The target is a type II toxin-antitoxin system RelE/ParE family toxin from Bacteroidota, possibly a single domain of it.

Target sequence: MKREIRLSKRAMQKLDSLLVYLEEEWSTKVKYEFVQKLDKSLKQIQKLPDSFPESEKIRGLRKCVVTKQTTVFYRYSEATIDVVTIFDNRKNPKSLKKETKE

Starting nanobody, numbered sequentially along the chain: QVQLQESGGGLVQPGGSLRLSCAASGRTGRVFGMGWFRQAPGKGREFVASIITIIGGTDYTDSVKGRFTISRDNAKNTMYLQMNNLKPEDTATYYCARNDGGGSLRLAANYDHWGQGTQVTVSS

The two are predicted to dock like this:
Amino acid sequence: MKREIRLSKRAMQKLDSLLVYLEEEWSTKVKYEFVQKLDKSLKQIQKLPDSFPESEKIRGLRKCVVTKQTTVFYRYSEATIDVVTIFDNRKNPKSLKKETKE
Amino acid sequence: QVQLQESGGGLVQPGGSLRLSCAASGRTGRVFGMGWFRQAPGKGREFVASIITIIGGTDYTDSVKGRFTISRDNAKNTMYLQMNNLKPEDTATYYCARNDGGGSLRLAANYDHWGQGTQVTVSS
Repeated sequence: MKREIRLSKRAMQKLDSLLVYLEEEWSTKVKYEFVQKLDKSLKQIQKLPDSFPESEKIRGLRKCVVTKQTTVFYRYSEATIDVVTIFDNRKNPKSLKKETKE
Repeated sequence: QVQLQESGGGLVQPGGSLRLSCAASGRTGRVFGMGWFRQAPGKGREFVASIITIIGGTDYTDSVKGRFTISRDNAKNTMYLQMNNLKPEDTATYYCARNDGGGSLRLAANYDHWGQGTQVTVSS
């Protein structure tokens, strides 16, 4: 009954790049702390996927702010939570729209 | 060139516990997820548990929730399945598997590499 969390290829690539960045430019501790925050956010999405705001730019997507700089964009069905991308909130909105079309 | 080796199976009484291990060897590329499946005699291969390796997110089939815990030790490149409060219906050959390409981790067809299996028998 619990919805399966799935990551798109793009979301997976974005996350991998972010984790490498956090570990190299900050520390393994900072990377781990981010992963813990992301895990908590994904669990909240699983429990109440319609409780997070819809994206104003892209119909059908919802957003969950994980940290000040990091937002998860997802859609859901009865069976799944599909993470479409992970994005810095300060980035150009046109870039976000391109990333979510996949 | 990826090899998966299960261990830790055996005979146990109802209510008992076992810990299964899945050691991965060989040059490993990017791994999206890993999972445990089981197959009882006369039945198809059934999803048990999975972990999304990059973020640690876990998923379980309903019949094992609260009793089984999937985890991994990155330093040893080993995945575990802690099985508590075992029941006769848990009797099966247990397989570990690796998904490199994404998609649903609940579907056996999405897994690219498989171990050879370890037997778990729960009987009084």

Every structure and outcome here is computed, with nothing measured at the bench.

## Variant 1: R30G/L105I

R30 in CDR1 packs against the target's D16 and forms a salt bridge with it, while L105 in CDR3 hydrogen-bonds through its backbone to the target's E4. The pair of mutations is predicted to be deleterious, so the starting design remains the parent. No reliable pose emerges, and either change could be responsible.

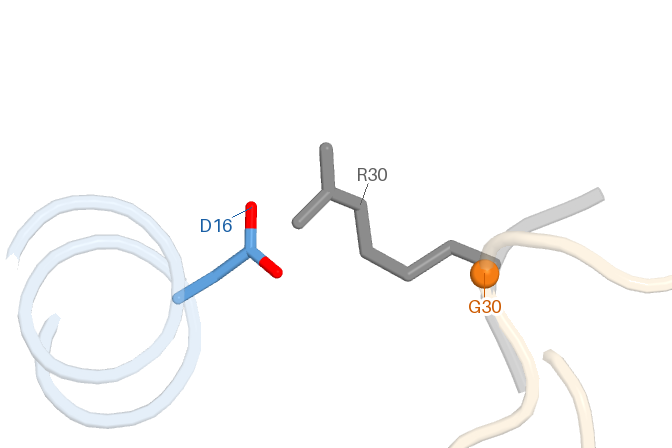
R30G near target D16, overlaid on the parent's pose, with the old side chain gray, the new one orange and target residues blue. The close-ups each come from a single predicted structure, whose polar contacts are dashed; the discussion ignores those that don't recur across predictions.

## Variant 2: I54D/R106I

I54 in CDR2 rests on the target's helical L15 and L19. R106 in CDR3 packs on target E4 and hydrogen-bonds to the backbone of K2. Predicted affinity falls, and the binding mode becomes uncertain. A carboxylate probably suits the leucine patch poorly, and isoleucine lacks arginine's side-chain donors, but the two effects cannot be separated.

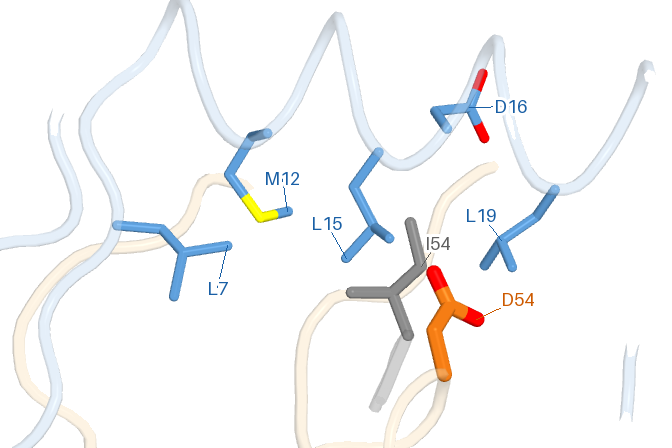
I54D with target L7, M12, L15, D16 and L19.

## Variant 3: I55V/L105I

I55 in CDR2 grazes the target's L15, V35, L38 and L42, and L105 makes its backbone bond to target E4. This variant is expected to be a weaker binder and has no dependable pose. Valine may reach the hydrophobic patch less well, though L105I, shared with variant 1, is also a suspect.

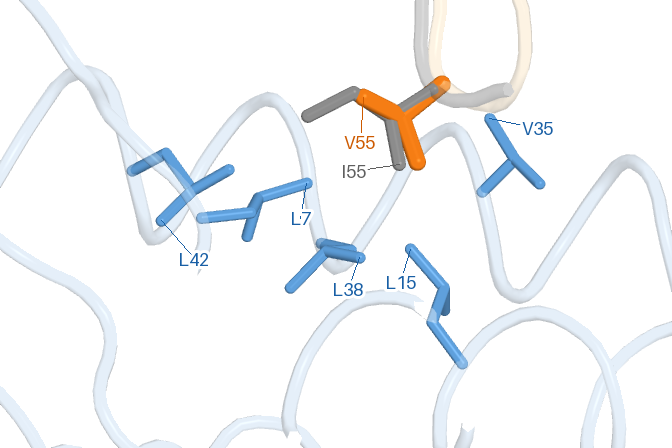
I55V overlaid on the parent's pose, with target L7, L15, V35, L38 and L42.

## Variant 4: R30Y/I52V

R30 pairs with the target's D16, and I52 in CDR2 packs on I5 in the target's strand. Predicted affinity drops, and the nanobody cannot be placed with confidence. The mutations remove a positive charge and trim a hydrophobic side chain; which matters more is unresolved.

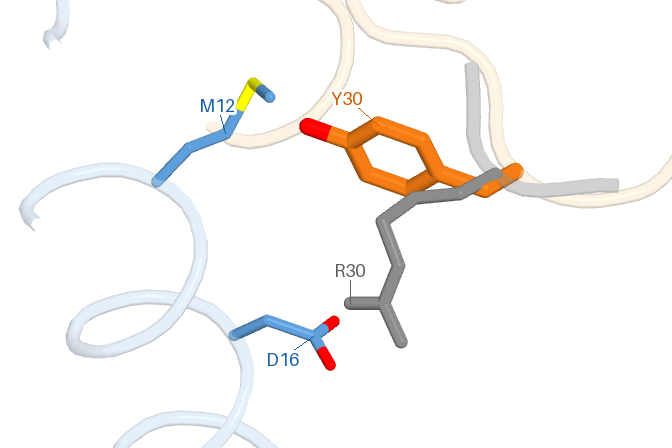
R30Y overlaid on the parent's pose, with target M12 and D16.

## Variant 5: I52L/I54R

In the parent, I52 contacts the target's I5, and I54 contacts its L15 and L19. The combination is predicted to be deleterious, with no trustworthy pose. As in variant 2, a charge replaces a side chain that lay on leucines. This suggests that position 54 prefers a nonpolar residue, although neither variant changes it alone.

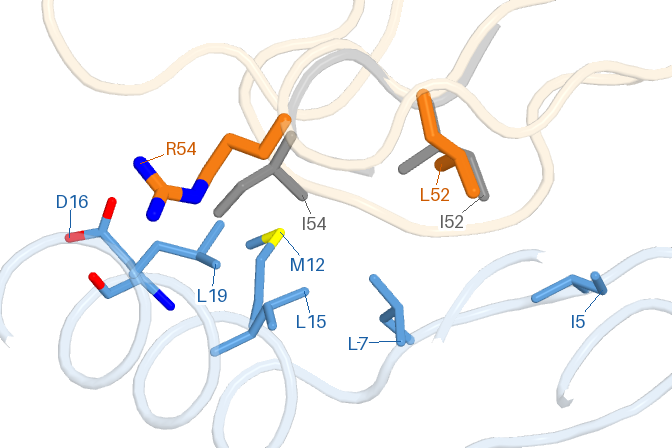
I54R and I52L overlaid on the parent's pose, with target I5, L7, M12, L15, D16 and L19.

## Variant 6: S104P

S104 in CDR3 hydrogen-bonds to the target's E4. With this single mutation, predicted affinity falls and the pose is no longer well defined. Proline has neither a hydroxyl nor a backbone NH to offer the glutamate, and it restricts the loop, so a small hydrogen-bond donor probably fits better.

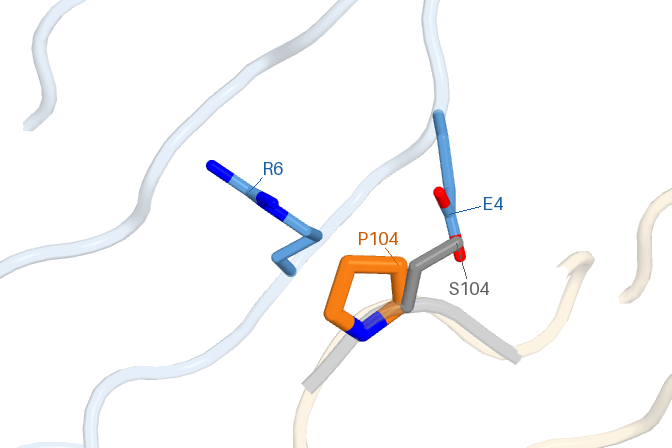
S104P overlaid on the parent's pose, with target E4 and R6.

## Variant 7: F32Y/G101N

F32 in CDR1 packs on the target's L7 and M12, whereas G101 in CDR3 has no steady contact. The variant is expected to be a much stronger binder and becomes the parent.

Y32 keeps the ring's packing and adds a hydrogen bond to the backbone of target L7, while N101 makes no lasting contact. Binder I54, I55 and D62 gain packing on target M12, L7 and M1, respectively, and R30 leaves target D16. The tyrosine hydroxyl is a plausible source of the gain, but a contribution from N101 cannot be excluded.

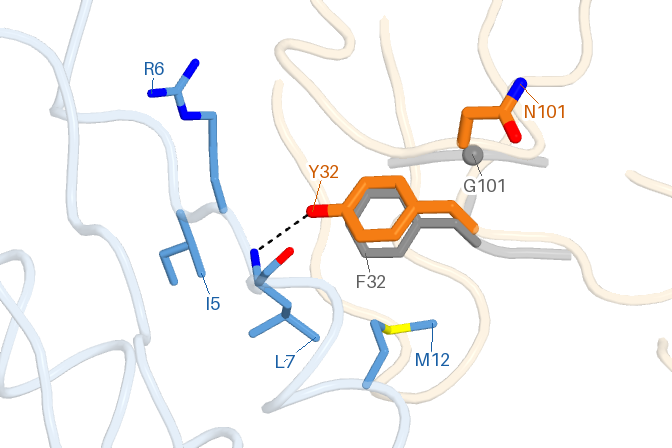
F32Y and G101N with target I5, R6, L7 and M12.

## Variant 8: R30T/S104L

R30 now has no steady partner, while S104 still hydrogen-bonds to the target's E4. Predicted affinity falls sharply, and no credible pose is found. S104L seems the likelier cause, since leucine places a bulky nonpolar group beside a carboxylate, and variant 6 already shows this position to be sensitive.

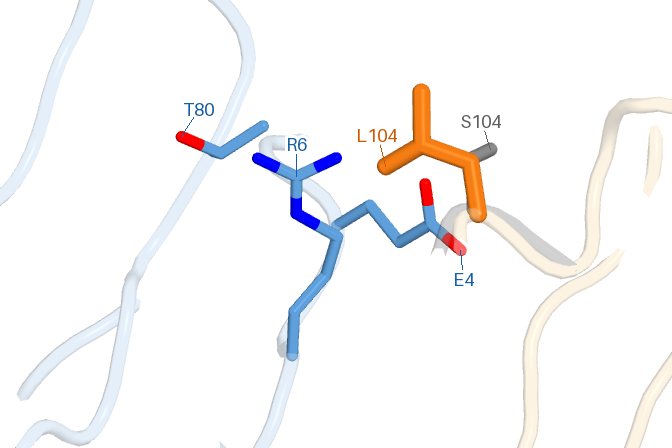
S104L overlaid on the parent's pose, with target E4, R6 and T80.

## Variant 9: R30G/G57L

Neither R30 nor G57, in CDR2, touches the target consistently in the parent. The mutations are predicted to be beneficial, and both are carried forward.

The pose shifts. L57 packs on the target's I5, which I52 releases, and G30 just brushes target D16. Binder V31 gains packing on target L15 and D16, plus a backbone hydrogen bond to D16, while Y32 loses its bond to target L7 and its packing on M12. The added hydrophobic contact at 57 may explain the gain, though glycine could also help CDR1 settle. The original salt bridge is evidently dispensable in this background.

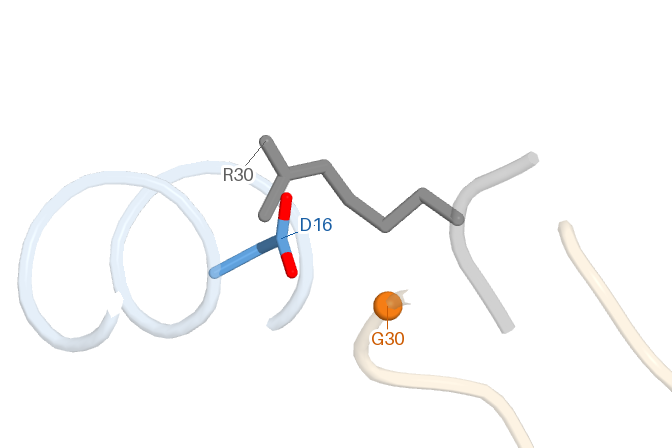
R30G near target D16, with the old binder overlaid on the new pose.

## Variant 10: N99D/L105I

N99 in CDR3 lightly touches the target's M12, and L105 holds its backbone bond to target E4. The pair is predicted to be strongly deleterious. D99 still skims M12, but I105 loses the bond and only grazes E4. Binder N101, which in this parent packs on and hydrogen-bonds to target K9, loses that contact. Isoleucine's branching near the backbone may distort CDR3, although the new charge could also contribute.

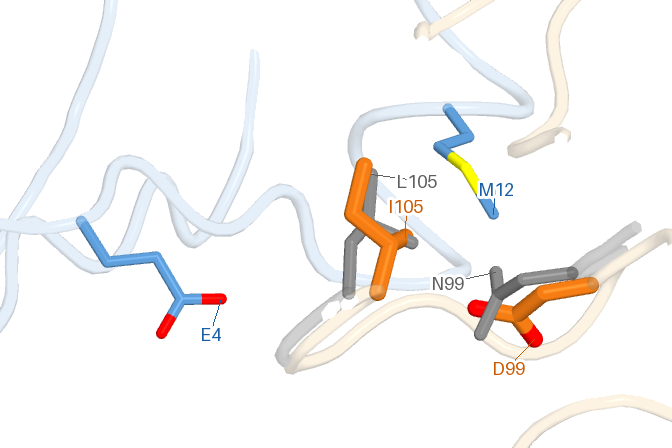
L105I and N99D with target E4 and M12.

## Variant 11: A109E

A109 in CDR3 makes no steady contact with the target. The mutation is predicted to be neutral and is not kept. E109 also stays clear of the target, which probably explains why the added charge is tolerated.

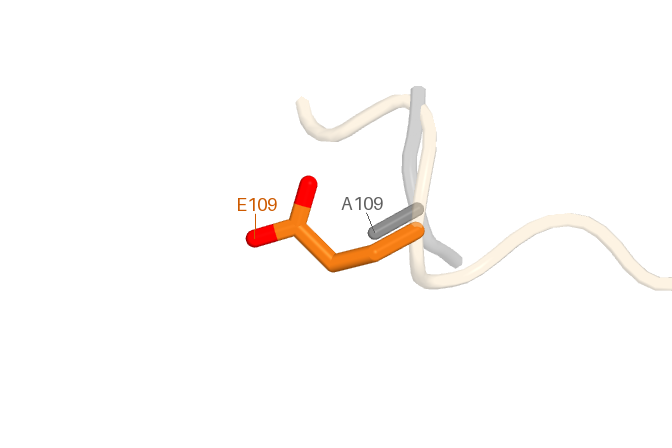
A109E, with no target residue near enough to be drawn.

## Variant 12: N99G/G102D

N99 grazes the target's M12, and G102 in CDR3 lies loosely along target L7, S8, K9 and M12. The variant is expected to bind more weakly than the parent.

G99 makes no steady contact. D102 packs on target S8 and K9 and hydrogen-bonds to the K9 backbone, and V31 gains target M12. However, N101 loses target K9, and G103 loses a backbone-to-backbone bond with target L7. The new contacts seem to come at the cost of a better CDR3 arrangement.

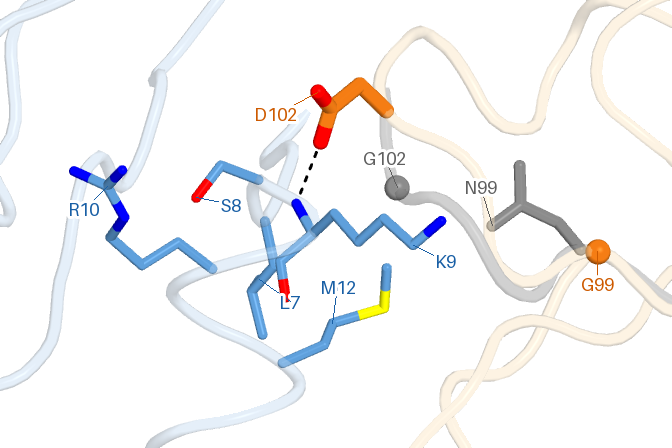
G102D and N99G with target L7, S8, K9, R10 and M12.

## Variant 13: L107S

L107 in CDR3 has no consistent target partner. Predicted affinity is essentially unchanged, and the parent stays. S107 makes no steady contact either, suggesting that this side chain matters little to the interface.

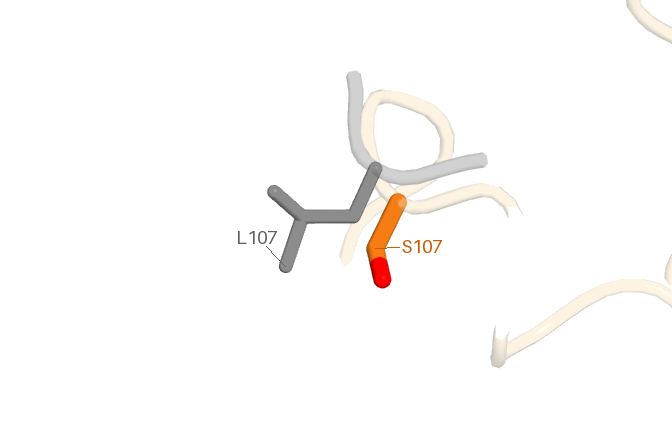
L107S, with no target residue within drawing range.

## Variant 14: N101S/A109E

N101 packs on and hydrogen-bonds to the target's K9, while A109 is off the interface. Together the mutations are predicted to be neutral, and neither is adopted. S101 only brushes target K9 and M12, and E109 remains out of contact. Since A109E alone is also neutral, the bond to K9 appears to be worth little.

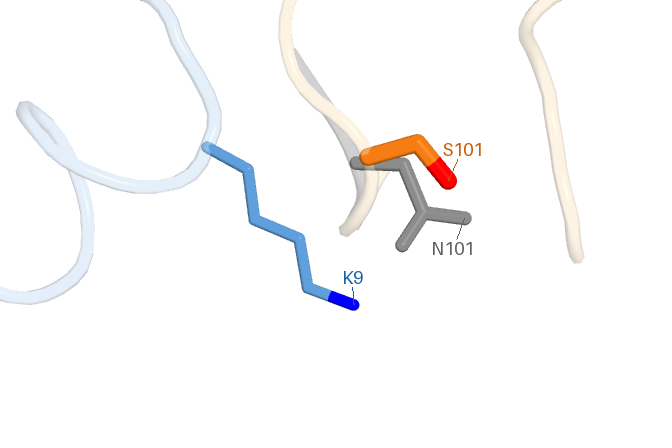
N101S with target K9.

## Variant 15: T53V

T53 sits in CDR2 between I52 and I54, with no steady target contact of its own. Predicted affinity rises, and this variant becomes the parent.

V53 does not engage the target either, but the pose shifts. Y32 hydrogen-bonds to the backbone of target L7 again and packs on L7 and M12, while V31 gives up target L15 and D16. The effect is presumably indirect: replacing a hydroxyl with a methyl may alter how the loops pack together.

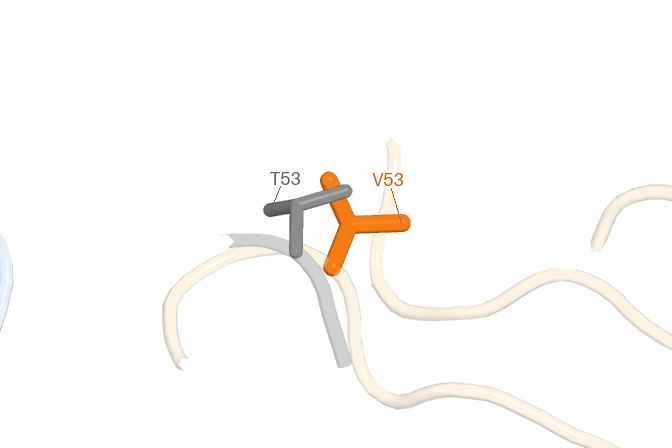
T53V, with no target residue close enough to be shown.

## Variant 16: Y32V

Y32 packs on the target's L7 and M12 and hydrogen-bonds to the L7 backbone. The mutation is predicted to be deleterious. V32 only just reaches M12, and the pose moves, returning V31 to target L15 and D16 while I54 loses target M12, L15 and D16. Valine has neither the ring nor the hydroxyl, which together probably help seat the binder against strand and helix.

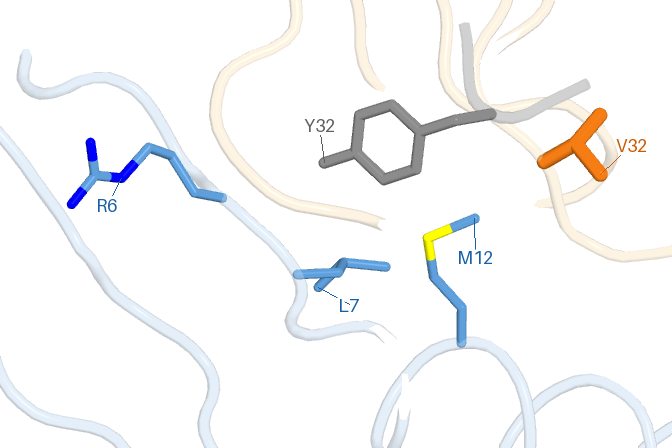
Y32V with target R6, L7 and M12.

## Variant 17: G103E/S104F

G103 in CDR3 lightly contacts the target's E4 and R6, and S104 hydrogen-bonds to E4. This variant is expected to be a far weaker binder, and its placement is unreliable. Phenylalanine, like proline and leucine, lacks the serine hydroxyl. E103 may add to the damage by bringing bulk and negative charge close to target E4.

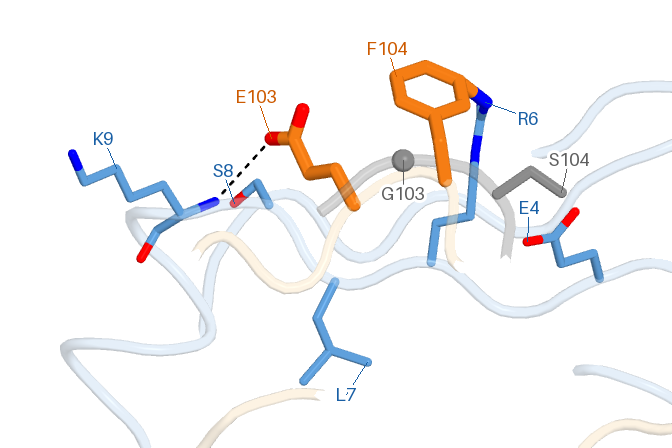
G103E and S104F with target E4, R6, L7, S8 and K9.

## Variant 18: L57M/L105K

L57 packs on the target's I5, and L105 makes its backbone bond to target E4. Predicted affinity drops steeply.

M57 keeps target I5 and adds K43, and K105 retains the backbone bond. Yet the pose shifts: Y32 loses target L7 and M12, as V31 moves onto target L15 and D16 and N101 bonds to target K9. Contacts at the mutated sites do not explain the drop, which may reflect the displacement of Y32.

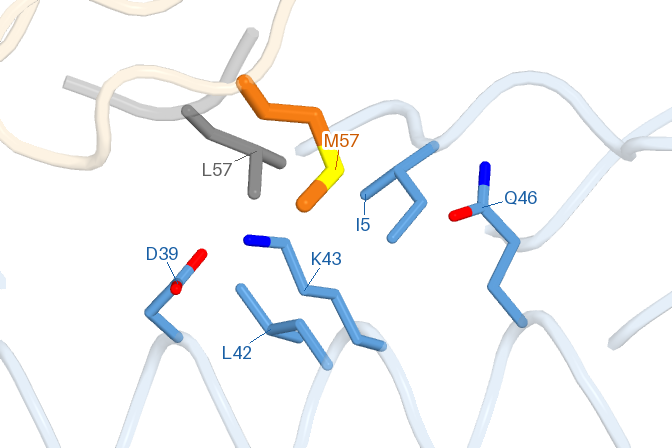
L57M with target I5, D39, L42, K43 and Q46.

## Variant 19: L105N

L105 hydrogen-bonds to the target's E4 through its backbone. The mutation is predicted to be deleterious, and the parent is retained.

N105 preserves that bond, but the pose changes and Y32 again loses target L7 and M12. V31 gains target L15 and D16, and G103 forms a backbone bond with target L7. With the E4 bond intact, the leucine side chain itself seems to matter, perhaps by supporting the shape of CDR3. That would also fit the isoleucine and lysine variants.

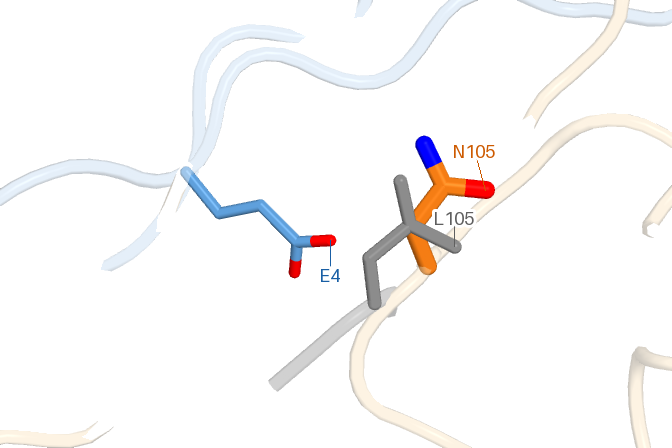
L105N with target E4.

## The resulting design

The best design is variant 15, which carries R30G/F32Y/T53V/G57L/G101N. It has a confidently modelled interface and is expected to be a much stronger binder than the starting nanobody.

Final sequence: QVQLQESGGGLVQPGGSLRLSCAASGRTGGVYGMGWFRQAPGKGREFVASIIVIIGLTDYTDSVKGRFTISRDNAKNTMYLQMNNLKPEDTATYYCARNDNGGSLRLAANYDHWGQGTQVTVSS

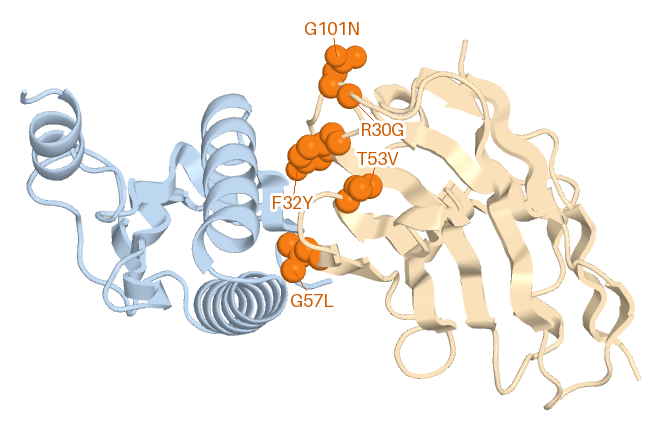
The whole final complex, with the target pale blue, the binder pale orange and side chains that differ from the start as orange spheres.

## What the target wants

The predictions favor a binder that covers the hydrophobic surface formed by the target's N-terminal strand and neighboring helices. Tyrosine suits binder position 32, packing on target L7 and M12 while bonding to the L7 backbone. CDR2 supplies aliphatic side chains: I52 on target L7, I54 on M12, L15, D16 and L19, I55 on L15 and L38, and L57 on I5. Valine at 53 appears to help indirectly.

At the target's polar N-terminal end, the predictions favor keeping CDR3's S104, L105 and R106. The small serine and the leucine's backbone hydrogen-bond to target E4, while the arginine packs on M1 and E4 and bonds to the K2 backbone. Framework D62 also packs on target M1. Binder D59 and K65 lie near like charges, target E4 and K2 respectively, but changes there are untested.

The clearest things to avoid are proline or large nonpolar residues at 104, replacing the leucine at 105, and shrinking 32 to valine. Charge at 54 and changes at 99, 102 or 103 also look unfavorable, though they appear only in paired mutations. Position 30 need not be arginine, and 101, 107 and 109 tolerate S, S and E, respectively, without a predicted gain.